Student: A phenylalanine sits on a helix of our target, an anti-sigma regulatory factor from Bacillota, at a site that mixes oily and acidic side chains.

The target sequence is MKKYYLSFENTPENFSLARLTVSFIANSIGFNIEEVEDIKVSISEALNLQLGISKEVKIVFYSMENRLEIDVIALDPHLDREGESNKFAKIILETLMDEVKIEEGIIKISKTLKD

The starting minibinder, our first incumbent, is MEEEDLEERIKILLKAAIYLMRLLARIAKKSKMSEEEFAEAIKEFAEFFKDIAKEKFGDEVDEAFEILDEIVDFYASSKGYEYLKNLFSTLD

Computed backbone of the complex, before any changes:
């Protein structure tokens, strides 16, 4: 298992950094092009949700032999977020990823390679 | 087995709709479409998408249409349009 850490100011301009990073990690695990795109879209959705929570975000990537787990963590949550975004983002994430857990200040998503 | 096949079809349809709506939002941002124009466009997309999906898959996927309608209503709102625009930076 390998761990990767990424932190930055959570603004839409910085979502590309997360997408580039997760694309590298997901490809190294062996996800195909469609699966990598789903993961990239999902990390963007998670970051967008955290925009209303804090100004800074930390992402922890758990790279396993056949599985990628991602924690998107709001650092120092001081900002309020409207609940409607949670509902629809959760639907999107569950459509694209295998496991989704949305908690106050942390969003956990994962995908496992298919046989 | 048949229940798993139906769930997979619904997931595939929703995924296709999600990606097409993201494309529409990207176009709307680059063309500086108004909120009202985008709301009209995404609702027209949803009706067209449902017509094609129903023609191809019949009534078995009606659950996907209910989910799609809720997502479209959100994206057609001012809050949803701003949410979508945040997903696209100038570098994407």
């Amino acid at each position: 298992m390998k761990k990767y850490y990424l932190s930055f100011e959570n603004t839409p301009e910085n979502f590309s950094l997360a997408r580039l990073t997760v694309s590298f990690i997901a490809n190294s695990i062996g996800f195909n092009i469609e699966e990598v795109e789903d993961i990239k879209v999902s990390i963007s959705e998670a970051l967008n949700l955290q925009l209303g929570i804090s100004k800074e975000v930390k992402i922890v990537f758990y790279s396993m032999e056949n599985r990628l787990e991602i924690d998107v963590i709001a650092l120092d949550p001081h900002l309020d977020r409207e609940g409607e975004s949670n509902k629809f983002a959760k639907i999107i994430l569950e459509t694209l990823m295998d496991e989704v857990k949305i908690e106050e200040g942390i969003i956990k998503i994962s995908k496992t390679l298919k046989d | 087995m048949e229940e798993e096949d139906l769930e997979e079809r619904i997931k595939i349809l929703l995924k296709a709709a999600i990606y097409l709506m993201r494309l529409l939002a990207r176009i709307a941002k680059k063309s500086k479409m108004s909120e009202e124009e985008f709301a009209e466009a995404i609702k027209e997309f949803a009706e067209f998408f449902k017509d094609i999906a129903k023609e191809k898959f019949g009534d078995e996927v009606d659950e996907a249409f209910e989910i799609l309608d809720e997502i479209v209503d959100f994206y057609a709102s001012s809050k949803g349009y701003e949410y979508l625009k945040n997903l696209f930076s100038t570098l994407d």

Tutor: That is the target's Phe88. Every structure and outcome here is a prediction, with no measured affinity behind it.

Student: Would lysine in place of the binder's Tyr83, tryptophan in place of Asn86 and glycine in place of Asp92 be a step backward?

Tutor: Yes, predicted binding worsens sharply. Lys83 forms a salt bridge with the target's Glu45 but loses tyrosine's backbone hydrogen bond to Asn48. Trp86 keeps the target's Pro12 and gives up Leu51.

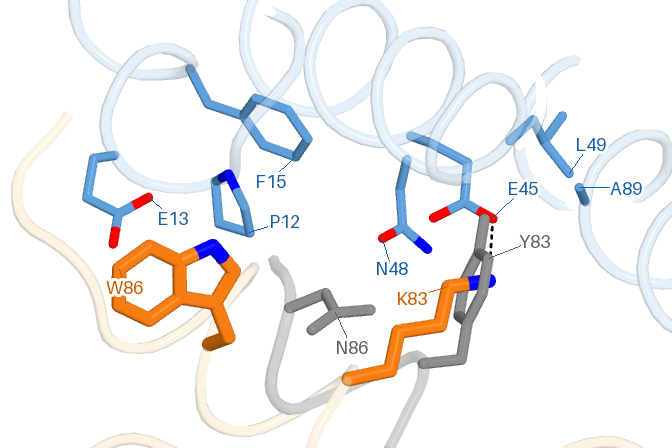
Lys83 and Trp86 near Pro12, Glu45 and Asn48, with old side chains gray, new ones orange and target residues blue. These views use one predicted model apiece and draw its polar contacts as dashes; the text goes by what most predictions agree on, which may be fewer bonds.

Student: Which way does binding move with tyrosine in place of Lys15, aspartate in place of Glu70 and phenylalanine in place of Leu91?

Tutor: Steeply downward in the prediction, with no reliable pose. Lys15 pairs with the target's Glu34 and Asp38, and uncharged tyrosine cannot supply those salt bridges. Shortening Glu70 may also strain its bridge to the target's Lys87.

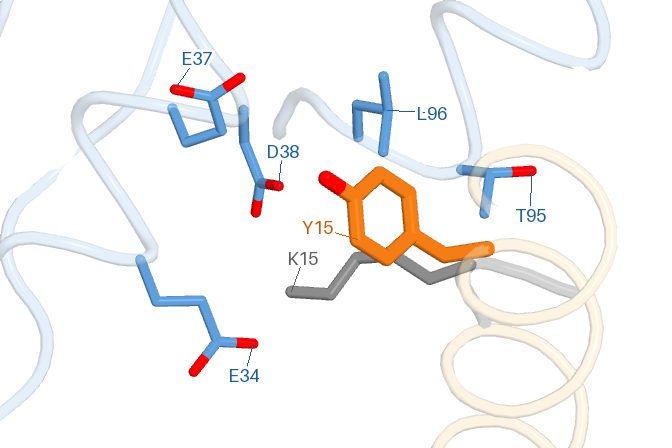
Tyrosine in place of Lys15, overlaid on the earlier pose near target Glu34 and Asp38.

Student: Classify the effect on binding of isoleucine in place of Lys11, aspartate in place of Tyr19 and valine in place of Ile67.

Tutor: Greatly decreased, as modelled, and the binder's placement is uncertain. Tyr19, on the first helix, lies against the target's Glu37 and Val41 and hydrogen-bonds to Asp38. Aspartate there probably repels those acids.

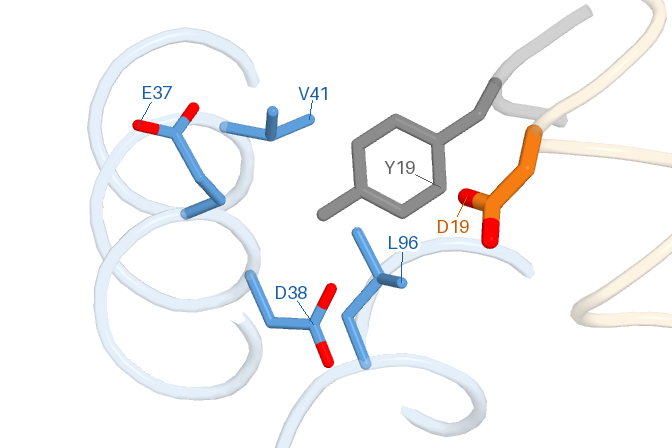
Aspartate in place of Tyr19, near target Glu37, Asp38 and Val41.

Student: Would leucine in place of Lys11 and phenylalanine in place of Lys15 set us back?

Tutor: Yes, predicted binding falls far, without a dependable pose. The lysines touch the target's Thr95 and Leu96 respectively. Oily replacements could do that too, but cannot offer Lys15's charge.

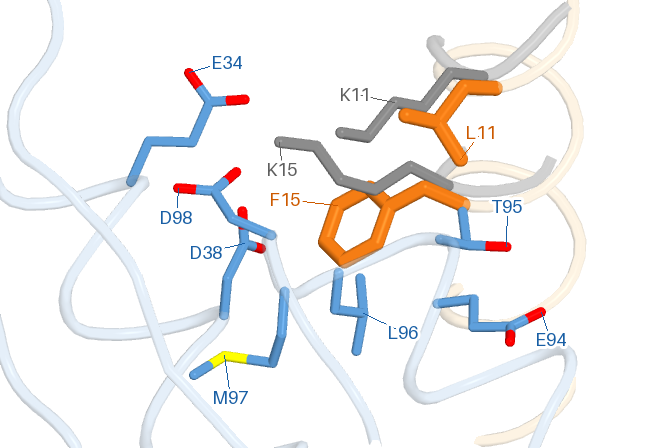
Leu11 and Phe15 overlaid on the earlier pose, near target Glu34, Asp38 and Thr95.

Student: Give the direction for arginine in place of Tyr83 and glycine in place of Ser89.

Tutor: Downward: computed binding deteriorates. Arg83, on the fourth helix, bridges to the target's Glu45 and keeps Asn48, but loses Ser85. Position 89 makes little contact either way, so the cause is unclear.

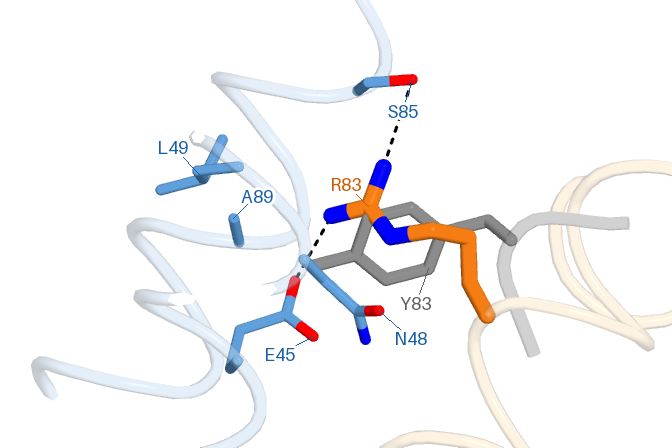
Arginine in place of Tyr83, near target Glu45, Asn48 and Ser85.

Student: How would you classify histidine in place of Arg22, tyrosine in place of Ile71 and tyrosine in place of Ser89?

Tutor: Predicted binding is about unchanged. His22 loses the salt bridge to the target's Glu45, while Tyr71 reaches Phe88 and Tyr89 rests on Pro12 and Glu13. Gains and losses may cancel.

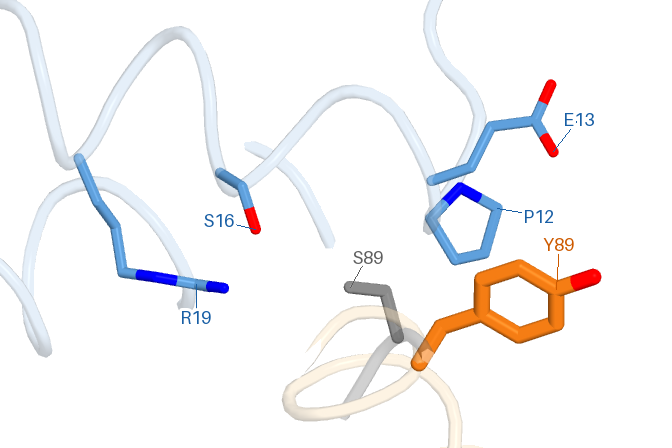
Tyrosine in place of Ser89, near target Pro12 and Glu13.

Student: Are tyrosine in place of Phe74, arginine in place of Tyr83 and isoleucine in place of Leu91 a step backward?

Tutor: Yes, modelled binding worsens. Tyr74 still meets the target's Phe88, and Ile91 has no lasting partner. Arg83 only grazes the target's Asn48 and Ser85, so losing Tyr83's hydrogen bonds may matter.

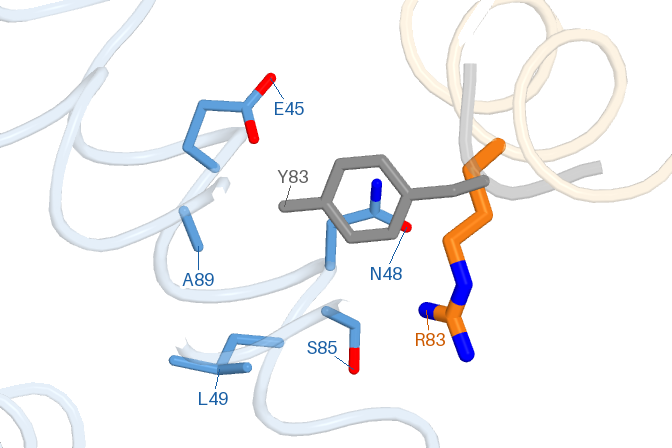
Arginine in place of Tyr83, near target Asn48 and Ser85.

Student: Which direction for valine in place of Ile18, tyrosine in place of Phe74 and methionine in place of Asn86?

Tutor: Far downward, by prediction, with no trustworthy pose. Valine may fall short of the target's Ile92 and Thr95, which Ile18 covers, and methionine lacks asparagine's polar amide. Neither can be blamed separately.

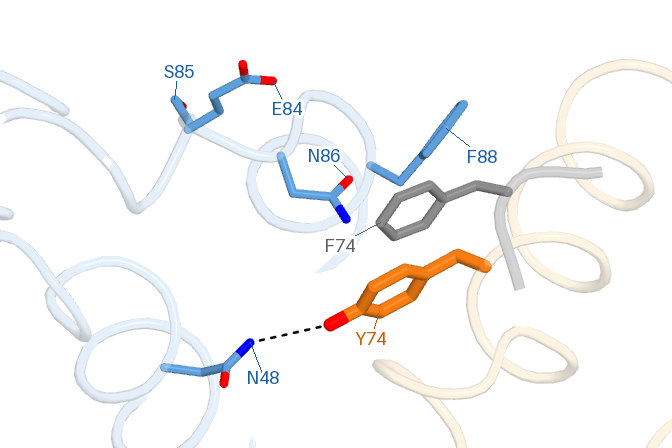
Tyrosine in place of Phe74, near target Phe88.

Student: Classify leucine in place of Tyr75 with arginine in place of Tyr83.

Tutor: Expected binding is decreased. Leu75 reaches the target's Phe88 and Arg83 bridges to Glu45, but the backbone bond to Asn48 goes. The binder's Arg22 also leaves the target's Val41 and Glu45 for Glu37.

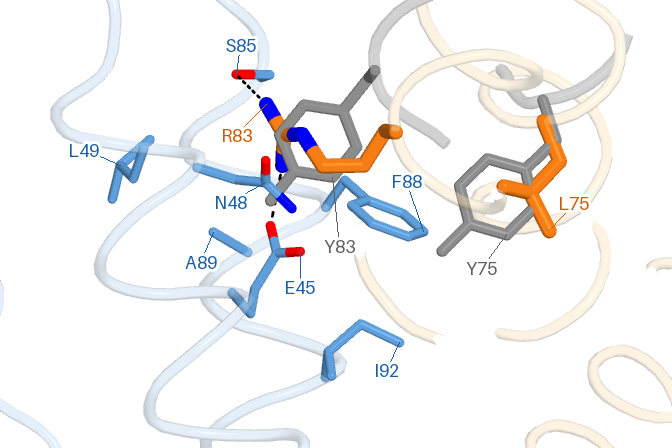
Leu75 and Arg83 near target Glu45, Asn48 and Phe88.

Student: Do we lose ground with tryptophan in place of Tyr83 and asparagine in place of both Leu91 and Asp92?

Tutor: No, the prediction is more like standing still. Trp83 preserves tyrosine's hydrogen bonds to the target's Glu45 and Asn48, which may explain the tolerance. Asn92 touches the target's Arg19. The incumbent remains the starting design.

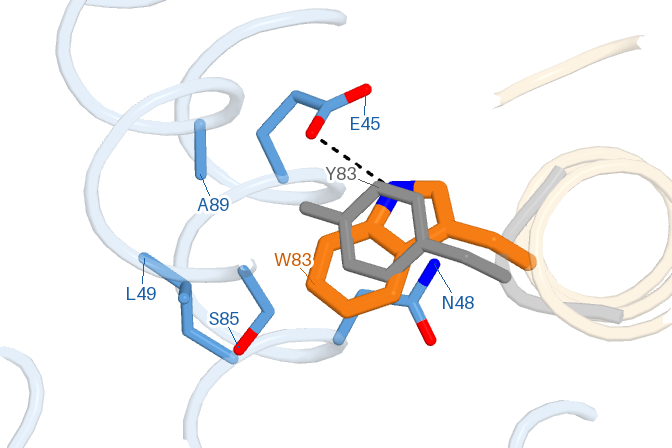
Tryptophan in place of Tyr83, near target Glu45, Asn48 and Leu49.

Student: Where does binding go with glycine in place of Lys15, aspartate in place of Tyr19 and tryptophan in place of Tyr75?

Tutor: Sharply downward in the model, and no convincing pose emerges. Removing a positive charge and adding a negative one beside the target's Glu34, Glu37 and Asp38 is a likely cause.

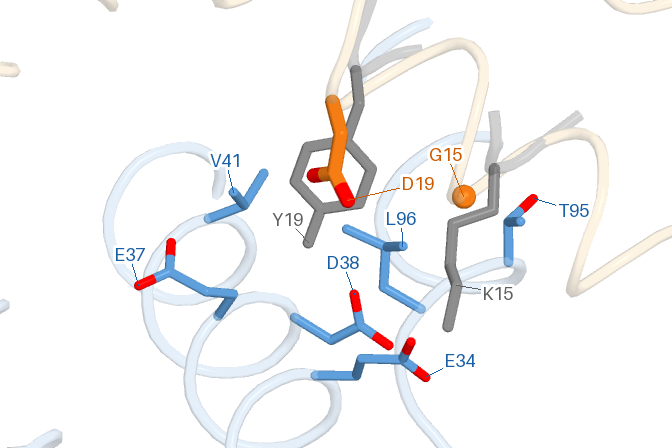
Gly15 and Asp19 near target Glu34, Glu37 and Asp38.

Student: Classify histidine in place of Tyr19, methionine in place of Ile71 and arginine in place of Tyr83.

Tutor: Predicted binding is increased, and this candidate becomes the incumbent. His19 keeps a hydrogen bond to the target's Asp38. On the third helix, flexible Met71 nestles against the target's Phe88 and Ile92, where isoleucine hardly reached the surface. Arg83 engages the target's Glu45, Asn48 and Ser85, but it also appears in weaker candidates, so its companions may matter more.

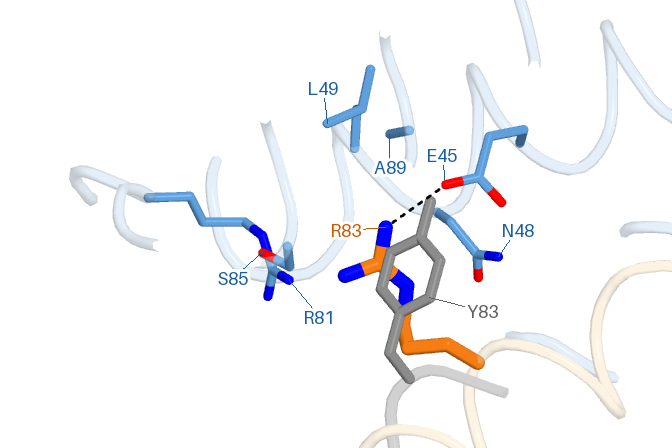
Arginine in place of Tyr83, near target Glu45, Asn48 and Ser85.

Student: Would histidine in place of Lys11 and methionine in place of Arg22 be a step backward?

Tutor: No, a predicted step forward, and both are carried on. His11 still touches the target's Thr95. Met22 keeps Val41, an oily partner that plausibly suits it, while giving up a salt bridge to Glu37. The binder's Lys15 gains contact with Thr95.

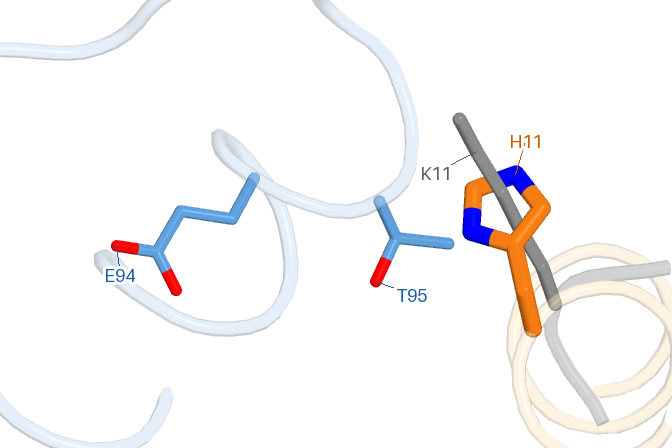
Histidine in place of Lys11, near target Glu94 and Thr95.

Student: Indicate the direction for glutamine in place of Asn86 and asparagine in place of Asp92.

Tutor: Strongly downward, as computed. Gln86 loses asparagine's contact with the target's Phe15 and its hydrogen bond to Asn48, suggesting that the extra length fits poorly. Asn92 gives up a salt bridge to the target's Arg19.

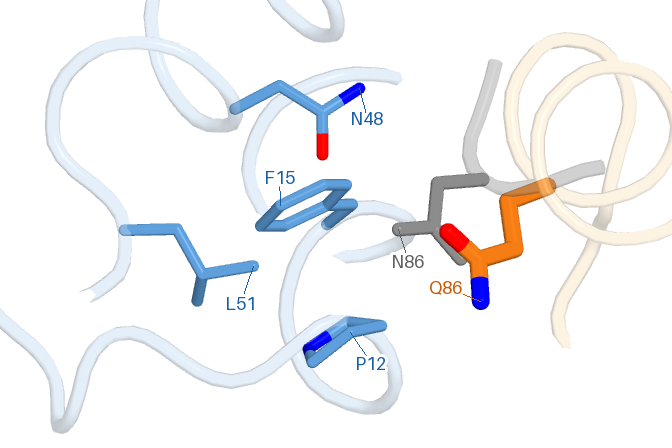
Glutamine in place of Asn86, near target Pro12, Phe15 and Asn48.

Student: Classify lysine in place of Arg26, glycine in place of Ser89 and asparagine in place of Asp92.

Tutor: Increased in the prediction, giving a new incumbent. Lys26 loses a salt bridge to the target's Glu37, and Asn92 trades its bridge with Arg19 for a backbone hydrogen bond. Glycine may let the tail settle, though the contacts don't explain the gain. Asn92's presence here points toward Gln86 as the previous candidate's problem.

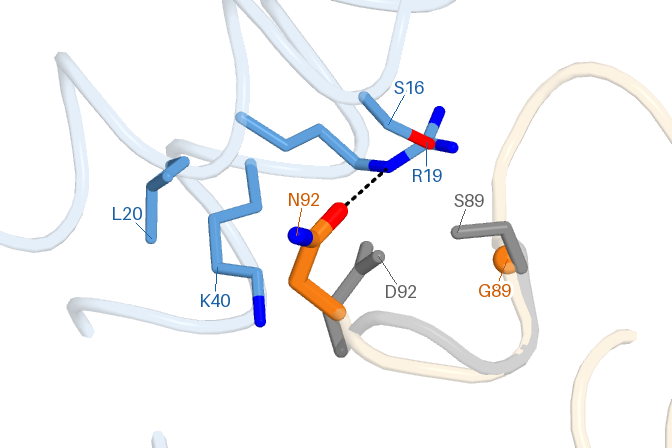
Gly89 and Asn92 near target Ser16 and Arg19.

Student: Would arginine in place of Lys26, leucine in place of Met71 and alanine in place of Gly89 be a retreat?

Tutor: Yes, predicted binding worsens. Arg26 regains the bridge to the target's Glu37, and Ala89 touches Pro12. But branched Leu71 swaps the target's Ile92 for Ile91, perhaps a poorer fit than methionine's.

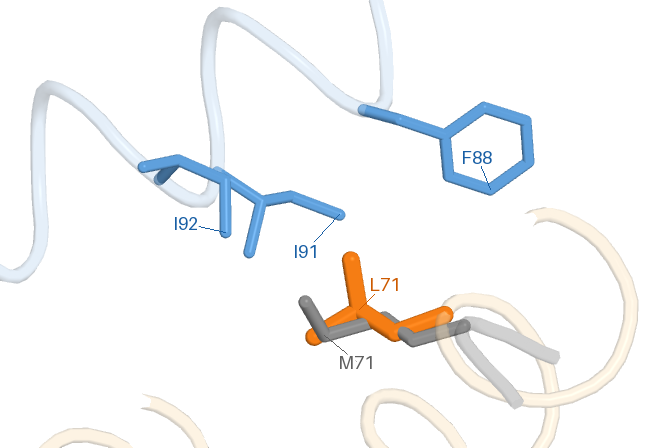
Leucine in place of Met71, near target Phe88, Ile91 and Ile92.

Student: Which design is best overall?

Tutor: The incumbent, carrying His11, His19, Met22, Lys26, Met71, Arg83, Gly89 and Asn92. It is predicted to bind far better than the start, with a confidently modelled interface.

Its sequence is MEEEDLEERIHILLKAAIHLMMLLAKIAKKSKMSEEEFAEAIKEFAEFFKDIAKEKFGDEVDEAFEILDEMVDFYASSKGYERLKNLFGTLN

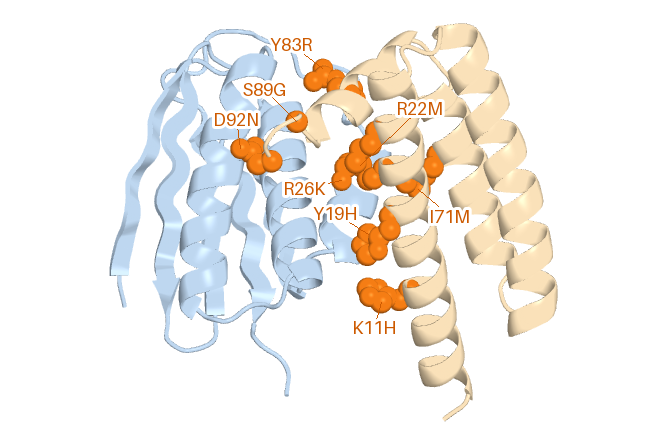
The final complex, target pale blue and binder pale orange, with side chains that differ from the start as orange spheres.

Student: So what does this target want?

Tutor: The predictions favor a positive Lys15 facing the target's Glu34 and Asp38, and a hydrogen-bonding ring at binder position 19, also facing Asp38. They favor the binder's Ile18, Met71, Phe74 and Tyr75 covering the oily patch around the target's Phe88 and Ile92, with Glu70 pairing with its Lys87 nearby.

On the fourth helix, they favor a residue at 83 that keeps the backbone bond to the target's Asn48, compact Asn86 beside its Pro12 and Phe15, and Leu87 against its Val41 and Ser44.

They disfavor removing the charge at 15, placing an acid at 19 or enlarging 86, although each was tried only alongside other substitutions. Extra salt bridges are no guarantee of better predicted binding.